# Nanobody variants against TusD

The target is TusD, a DsrE-family component of the bacterial sulfur relay complex TusBCD.

Target sequence: MARFIFILGRDDNEAATRCFQFAKVAHDKNHQVDLFLVDGGVNWADSGRDLSVRTQTGDCPNDYLPYLVEKEVPTGV

Starting nanobody, numbered sequentially rather than by an antibody scheme: QLQLVESGGGLVQAGGSMRLSCAASRNIGDYPLGWHRQAPGKQRELVAKIYFGVALYADSVKGRFTISRDNTKNTVYLQMNSLKVEDTAVYYCAALHFITQERYWGQGTQVTVSS

Computed backbone of the complex, before any changes:
């Protein structure tokens, strides 16, 4: 078991998708996971944000963020 | 200390609608928020939770209940439509402290659904 701290600092769909993906993967492998939204990244906490915008690899924030919410992964804004 | 106060409960006919409110004593934008309920003689159960733009629901209320929040008013809501007698319970607002993982509870509001 390791501890991972994921920091999302950009208002960027690709960056957010990767950040949430890696947080989910680490948590699913039974590591301790903390997530922080800073700078432009805080905009992802906006409830009106479209989570379905696809990245170049075809995934989106909504593929991963619901897992983090369900598991109550500690998240700082 | 974060304080949560529920309101909006009361008596409603089956098939009716009701909106619960939960006022927080401080900024709630950083908190995972939720509604739980406890019927007489039953264990408290999760009804809905919201964090960021993600809302999750218990299967028994999907399609009938909607959780939302207004950060400018530090308030979280539960809109309850198509109410059933089985929805009768005390409804509790809850917030999760992200660092300590402690859960804060309101005092509850009674919802009674009559047939």
């Amino acid at each position: 078991m390791a501890r991972f701290i994921f920091i999302l600092g950009r208002d960027d769909n690709e960056a957010a998708t990767r950040c949430f993906q890696f947080a989910k993967v680490a948590h699913d492998k039974n590591h301790q996971v903390d997530l922080f939204l800073v700078d432009g990244g805080v905009n992802w906490a906006d409830s009106g944000r479209d989570l379905s915008v696809r990245t170049q690899t075809g995934d989106c924030p909504n593929d991963y963020l619901p897992y983090l919410v369900e598991k109550e992964v500690p998240t700082g804004v | 200390q974060l304080q949560l106060v529920e309101s909006g409960g009361g008596l409603v006919q089956a098939g009716g609608s009701m909106r619960l409110s939960c006022a927080a004593s401080r900024n709630i934008g950083d908190y995972p928020l939720g509604w739980h309920r406890q019927a007489p003689g039953k264990q408290r159960e999760l009804v809905a939770k919201i964090y960021f733009g993600v809302a999750l629901y218990a299967d028994s209320v999907k399609g009938r209940f909607t959780i939302s929040r207004d950060n400018t008013k530090n308030t979280v809501y539960l809109q309850m439509n198509s109410l059933k007698v089985e929805d009768t319970a005390v409804y509790y607002c809850a917030a999760l402290h992200f660092i300590t993982q402690e859960r804060y509870w309101g005092q509850g509001t009674q919802v009674t659904v009559s047939s």

Every structure and outcome here comes from computation, and none from an assay.

1. What's the verdict on Gly53Ala with Ile99Leu in the starting nanobody? Favourable: predicted binding improves greatly. In CDR2, Gly53 only grazes target Ser47 and Leu51, whereas alanine's methyl group rests against both and against target Arg49, plausibly filling a small space beside this loop. Position 99 in CDR3 has no consistent contact before or after, and binder Tyr51 loses its hydrogen bond to the backbone of target Thr75. Neither replacement can be credited alone, and both enter the baseline, the best design so far.

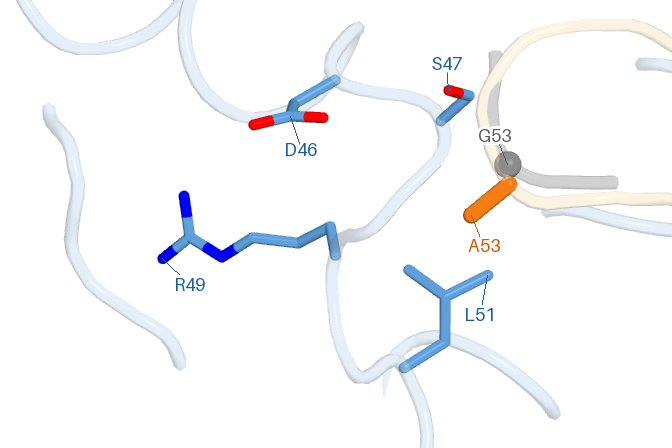
Gly53Ala beside target Ser47, Arg49 and Leu51, with the old side chain gray, the new one orange and target residues blue. Each close-up shows one of several predicted models, with close polar atoms joined by dashes; some don't hold up in repeat predictions, and the text doesn't count them.

2. Would Ala53Val with Leu96Phe disrupt binding? Yes, predicted binding suffers badly, and the baseline stays. Ala53 fits against the target loop around Ser47, while Leu96 in CDR3 lies against target Glu72. Both replacements add bulk, so crowding is possible, but the variant cannot be placed reliably enough to show it.

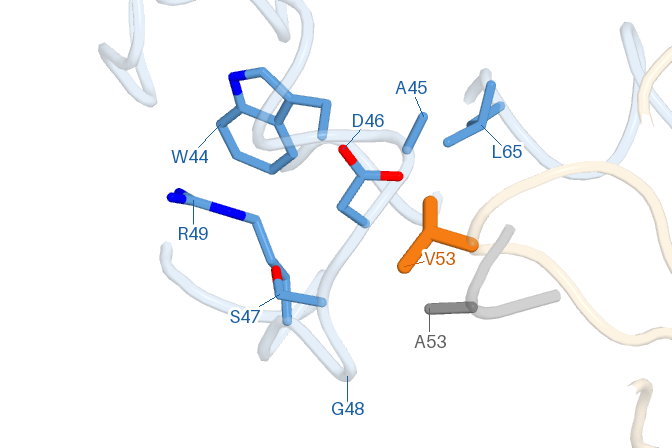
Ala53Val near target Ala45, Ser47 and Arg49.

3. Does Phe52Lys with Leu96Ala hold the target more firmly than the baseline does? No, far less firmly in the prediction, so neither is kept. Phe52 in CDR2 sits among target Leu37, Ala45, Leu65, Thr75 and Val77, a largely nonpolar pocket. The new arrangement is uncertain, but burying lysine's charge there would probably be costly, and alanine offers less surface to target Glu72.

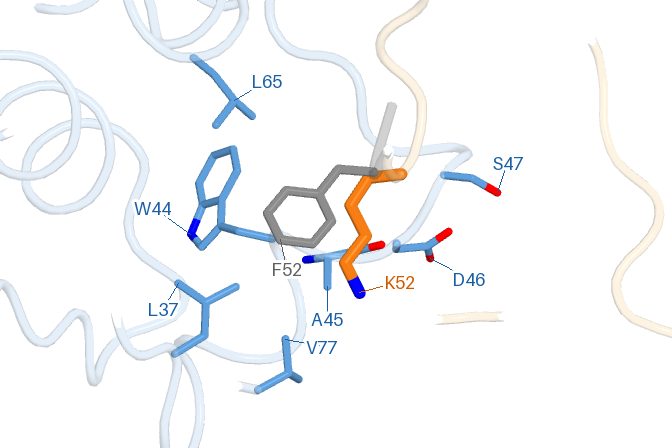
Phe52Lys laid onto the baseline's pose, among target Leu37, Ala45, Leu65 and Val77.

4. Does Leu56Lys with Phe98Tyr cost anything in binding? Yes, much of the predicted binding is lost, and the baseline stands. Leu56 in CDR2 covers Val69 and Glu70 on a target helix, and Phe98 in CDR3 meets target Thr75. Both replacements make a nonpolar contact residue more polar, which may be the trouble, though there is no dependable geometry to check.

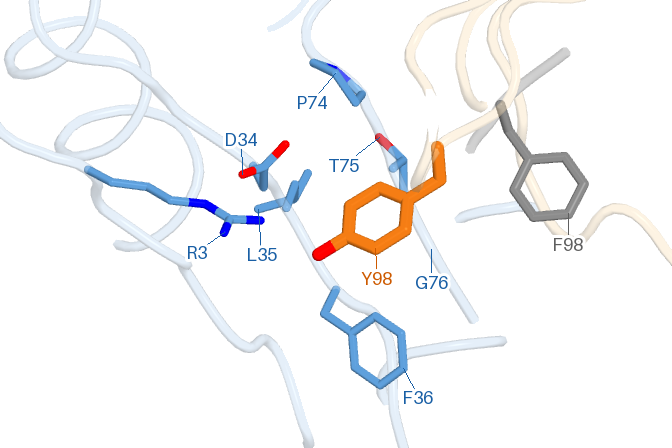
Phe98Tyr near target Pro74, Thr75 and Gly76.

5. Is the design with Lys49Trp and Val54Leu a stronger or weaker binder than the baseline? Much weaker, as computed, and it is dropped. Lys49 in CDR2 forms a salt bridge with target Glu72 and a hydrogen bond to the backbone of target Glu70. Binder Val54 nestles against target Leu65, Pro66 and Val69. The variant's contacts are unresolved, but tryptophan cannot supply the charge, and leucine may crowd the helix.

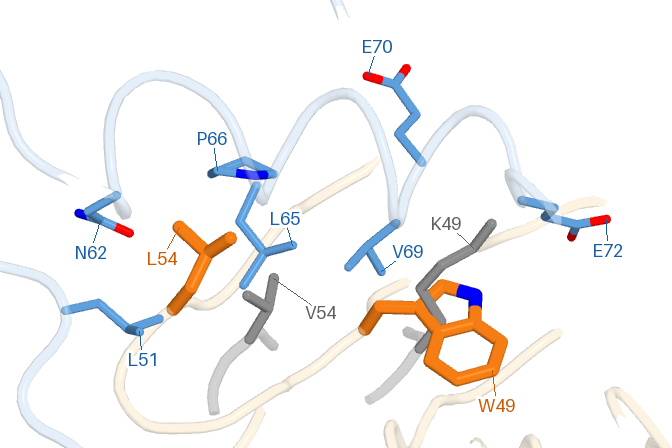
Val54Leu and Lys49Trp with target Leu65, Pro66, Val69, Glu70 and Glu72.

6. What's the verdict on Ala53Ile with Leu56Arg? Unfavourable, with far weaker predicted binding and no change of baseline. No trustworthy complex emerges. Isoleucine may be too large for alanine's place by target Ser47, Arg49 and Leu51. Arginine could in principle pair with target Glu70, but is probably a poorer cover than leucine for target Val69.

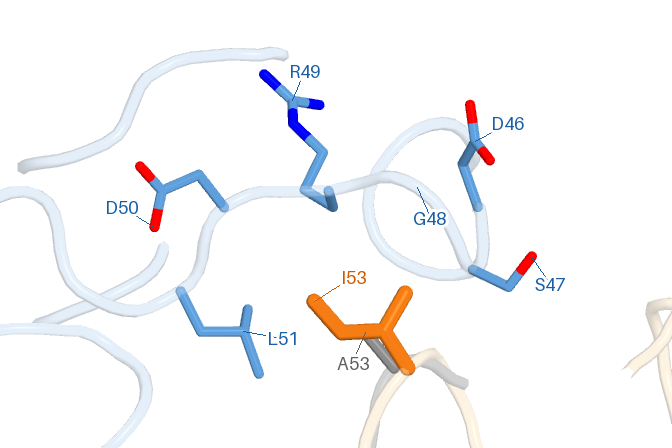
Ala53Ile beside target Ser47, Arg49 and Leu51.

7. Would Ala53Gly with Phe98Leu disrupt binding? Yes, modelled binding falls sharply, so the baseline remains. Glycine again only brushes target Ser47 and Leu51, and neighbouring binder Phe52 loses target Thr75 and Val77. CDR3 actually gains contacts: Leu98 keeps target Thr75 and adds Glu72, while binder Leu99 reaches target Thr75 and Gly76. This suggests that the missing methyl at 53 matters more, without isolating it.

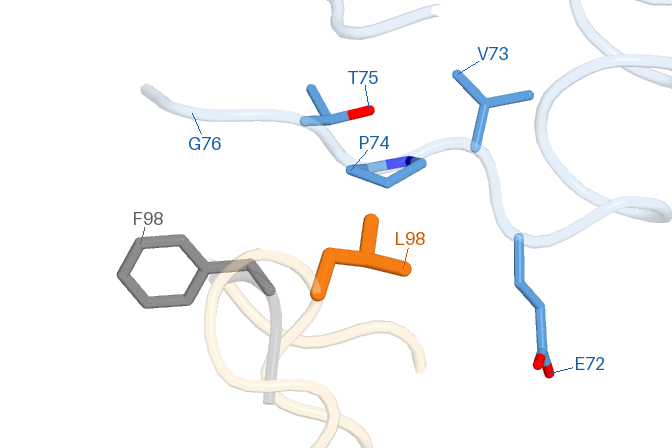
Phe98Leu near target Glu72, Thr75 and Gly76.

8. Does Tyr51Ala with Phe52Trp leave the target bound more firmly? Yes, more firmly by prediction, and both join the baseline. Ala51 keeps tyrosine's contact with target Val69 but gives up Thr75. Trp52 occupies phenylalanine's pocket, though without touching target Val77. Binder Phe98 and Leu99 each gain a backbone-to-backbone hydrogen bond with target Thr75, and Leu99 reaches target Phe36. Removing the tyrosine ring may let CDR3 settle against the target's backbone.

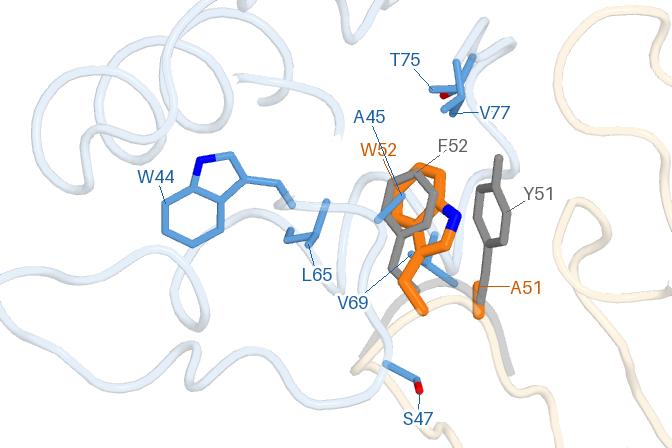
Phe52Trp and Tyr51Ala among target Ala45, Leu65, Val69 and Thr75.

9. Does Leu96Asn with Gln101Phe cost anything? Yes, a great deal of computed binding, and neither is retained. Asn96 trades leucine's packing against target Glu72 for a hydrogen bond. Phe101 in CDR3 still touches target Pro74 but lacks glutamine's bond to the Glu72 backbone. Binder Lys49 and Leu99 also lose their hydrogen bonds to target Glu70 and Thr75, respectively. New contacts from binder Trp52 to target Phe20 and Leu35 apparently cannot make up for the broken network.

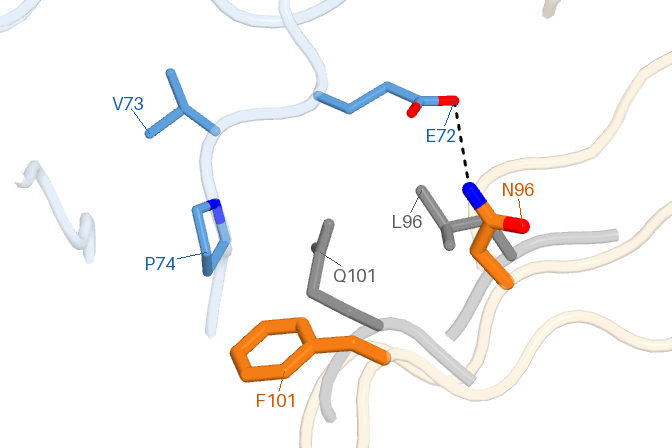
Gln101Phe and Leu96Asn beside target Glu72, Val73 and Pro74.

10. Is the design with Ala53Lys and Leu56Thr stronger or weaker than the baseline? Far weaker in predicted binding, and it is set aside. Its placement is unreliable, so only the old contacts offer clues. Lysine puts a long, positive chain where alanine meets target Arg49, and the shorter, more polar threonine may cover target Val69 and Glu70 less well.

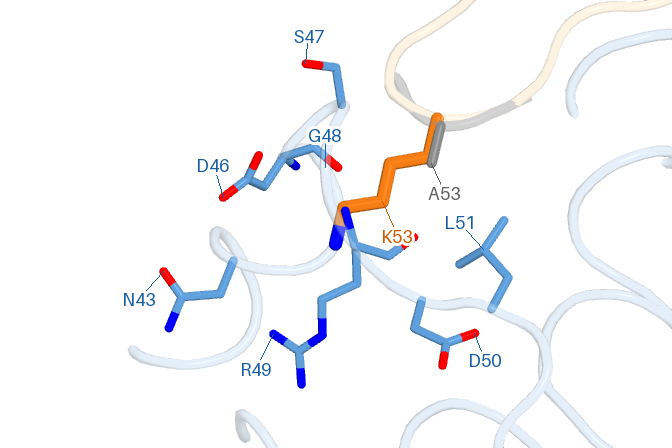
Ala53Lys laid onto the baseline's pose, near target Ser47, Arg49 and Leu51.

11. What's the verdict on Leu56Phe with Arg103Ile? Unfavourable: binding is expected to be much weaker, and the baseline holds. Arg103 in CDR3 makes a salt bridge with target Glu72 that isoleucine cannot form. Phenylalanine keeps position 56 nonpolar, but its rigid ring may fit target Val69 and Glu70 poorly. The modelled complex is too uncertain to confirm either explanation.

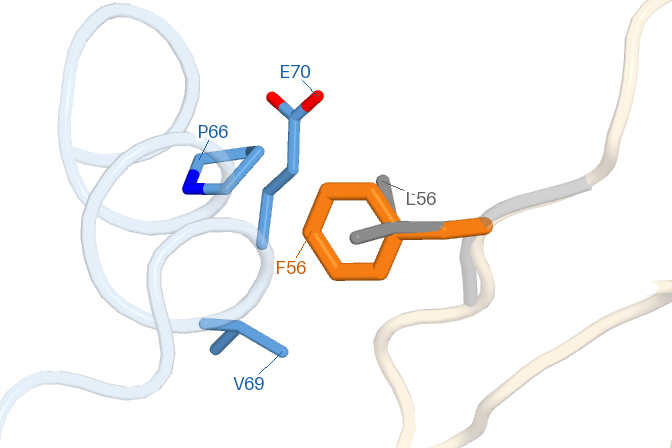
Leu56Phe laid onto the baseline's pose, by target Pro66, Val69 and Glu70.

12. Would Phe98Val with Arg103Ser disrupt binding? Yes, severely in the prediction, so both are discarded. Ser103 loses the salt bridge to target Glu72 and finds no lasting contact in its place. Val98 still touches target Thr75, but without the backbone hydrogen bond. Binder Lys49 loses its bond to target Glu70, and binder Trp52 exchanges target Leu37 for Val69. The lost polar links are a likely cause.

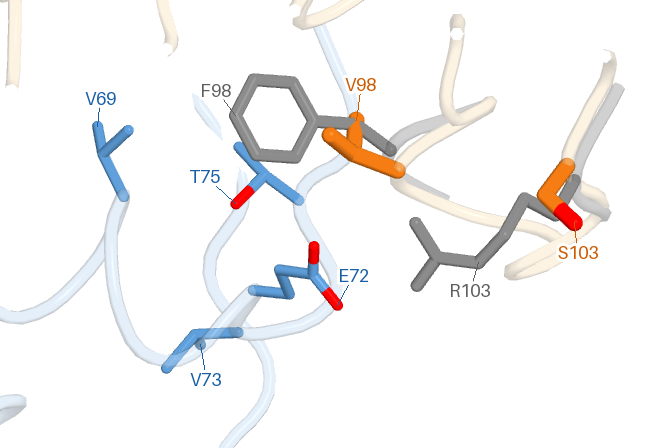
Phe98Val and Arg103Ser with target Val69, Glu72 and Thr75.

13. Is the target held more firmly with Ala51Leu and Leu56Asp? No, much less firmly as modelled, leaving the baseline unchanged. Both original side chains touch target Val69, and the variant has no well-defined position on the target. Leucine returns bulk to position 51, while aspartate would set a negative charge beside target Glu70, where repulsion is plausible.

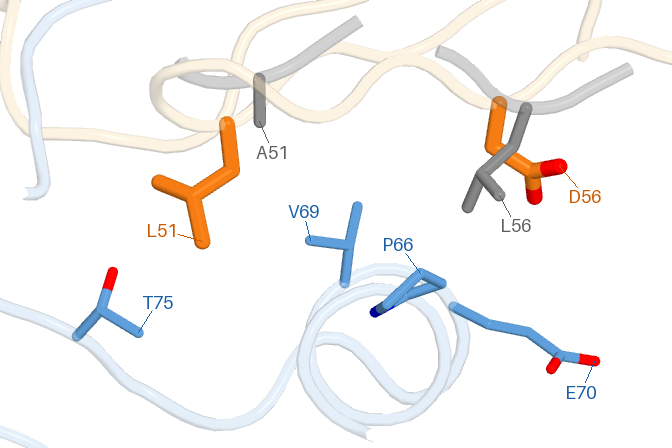
Leu56Asp and Ala51Leu near target Val69, Glu70 and Thr75.

14. Do Ala51Glu, Ala53Asp and Phe98Ile together cost anything? Yes, predicted binding drops steeply, and none is kept. Acids replace the small alanines facing target Val69 and the target's Ser47 loop, where shedding water from a charge could be expensive. Isoleucine also changes the shape presented to target Thr75. The new contacts cannot be read with confidence.

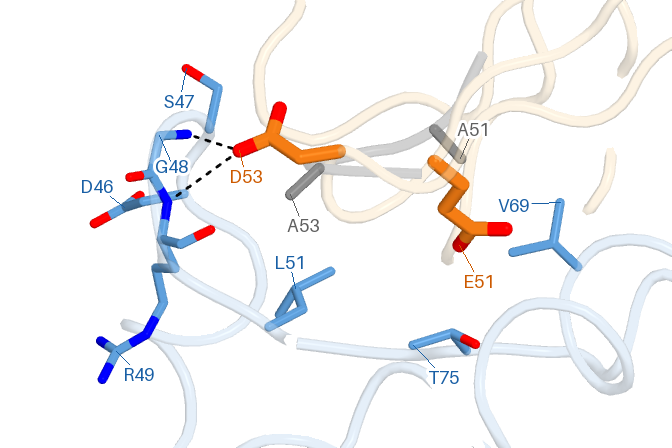
Ala53Asp and Ala51Glu with target Ser47, Arg49, Leu51 and Val69.

15. Is the design with Trp52Ser and Leu99Gln a stronger or weaker binder? Weaker, by prediction, so the baseline stays. Of tryptophan's target partners Leu37, Ala45, Leu65 and Thr75, serine retains only Ala45. Gln99 gives up leucine's contacts with target Phe36, Thr75 and Gly76, and the backbone bonds from binder positions 98 and 99 to Thr75 disappear. Both sites seem to prefer substantial nonpolar side chains.

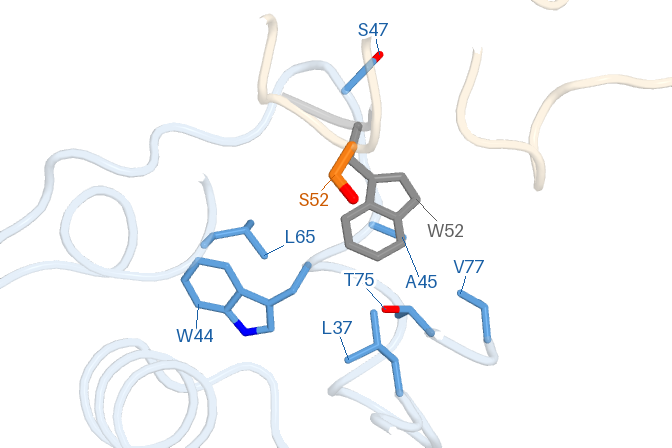
Trp52Ser among target Leu37, Ala45, Leu65 and Thr75.

16. What's the verdict on Pro32Leu with Phe98Leu? Favourable: predicted binding improves, and this becomes the baseline. Pro32 in CDR1 has no regular target contact, whereas leucine lightly touches target Val69 and Glu72. Leu98 preserves the packing and backbone bond with target Thr75. Binder Lys49 gains packing against target Glu70, and binder Trp52 swaps target Leu37 for Val69. Leu98 is tolerated here, which points further toward glycine as the problem in design 7, although the backgrounds differ.

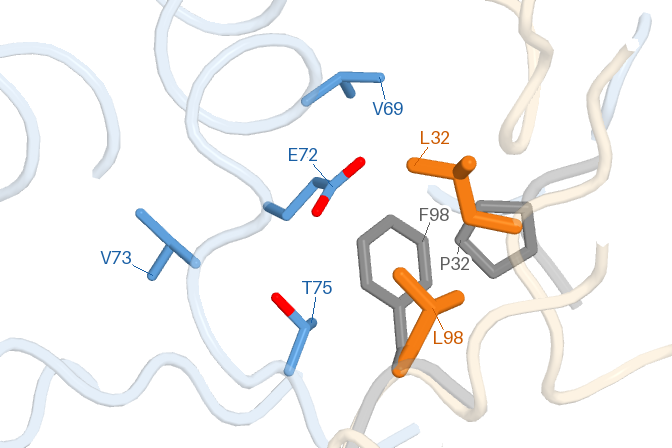
Phe98Leu and Pro32Leu near target Val69, Glu72 and Thr75.

17. Would Asp30Gly, Trp52Phe and Glu102Val disrupt binding? No, they enhance predicted binding, and all are kept. Phe52 touches the same target residues as tryptophan: Ala45, Leu65, Val69 and Thr75. Positions 30 in CDR1 and 102 in CDR3 have no persistent contact before or after, so the contacts do not explain the gain. Removing negative charges might ease the approach to target Glu70 and Glu72, but that is conjecture.

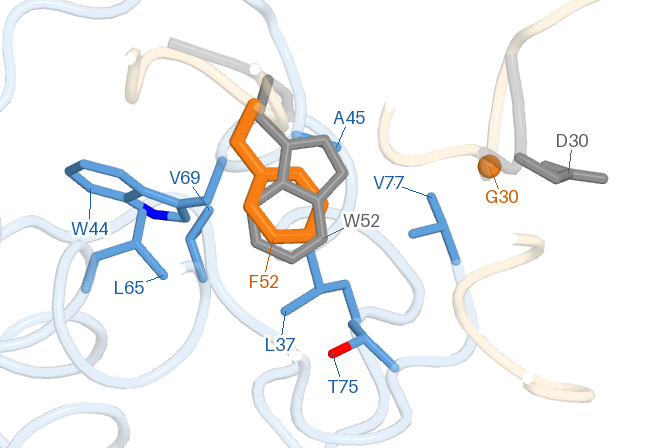
Trp52Phe and Asp30Gly with target Ala45, Leu65, Val69 and Thr75.

Design 17 is the best overall, with a confidently modelled interface and far better predicted binding than the start. It carries Asp30Gly, Pro32Leu, Tyr51Ala, Gly53Ala, Phe98Leu, Ile99Leu and Glu102Val, with position 52 back at phenylalanine.

Final nanobody: QLQLVESGGGLVQAGGSMRLSCAASRNIGGYLLGWHRQAPGKQRELVAKIAFAVALYADSVKGRFTISRDNTKNTVYLQMNSLKVEDTAVYYCAALHLLTQVRYWGQGTQVTVSS

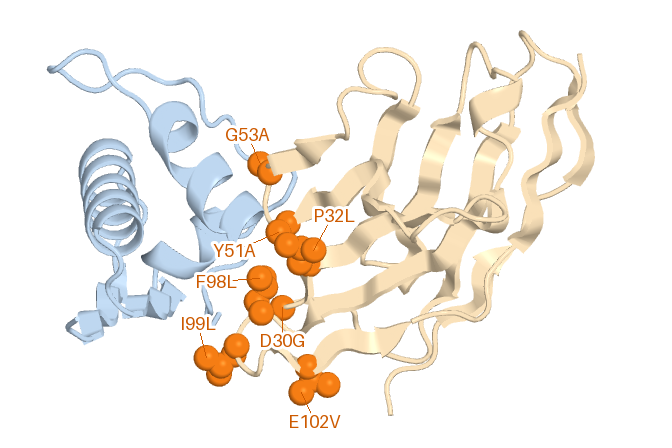
The final complex, with the target pale blue, the binder pale orange and side chains that differ from the start as orange spheres.

The predictions favour a closely fitted, mostly nonpolar CDR2 surface. An aromatic residue at 52, phenylalanine or tryptophan, fills the pocket by target Ala45, Leu65 and Thr75. Alanine suits both 51, against target Val69, and 53, against the target's Ser47 loop. Binder Val54 and Leu56 cover the target helix from Leu65 to Glu70.

They also favour a polar network around target Glu72, with salt bridges from binder Lys49 and Arg103, a hydrogen bond from binder Gln101 to its backbone, and binder Leu96 alongside. Leucines at binder 98 and 99 lie against target Thr75 while their backbones bond to it, and phenylalanine also serves at 98.

The predictions disfavour designs that break this network, put polar residues at 52 or 99, use glycine or anything larger than alanine at 53, or replace Leu56, even with a positive charge facing target Glu70. Because every design changes several residues together, these preferences are inferred from combinations.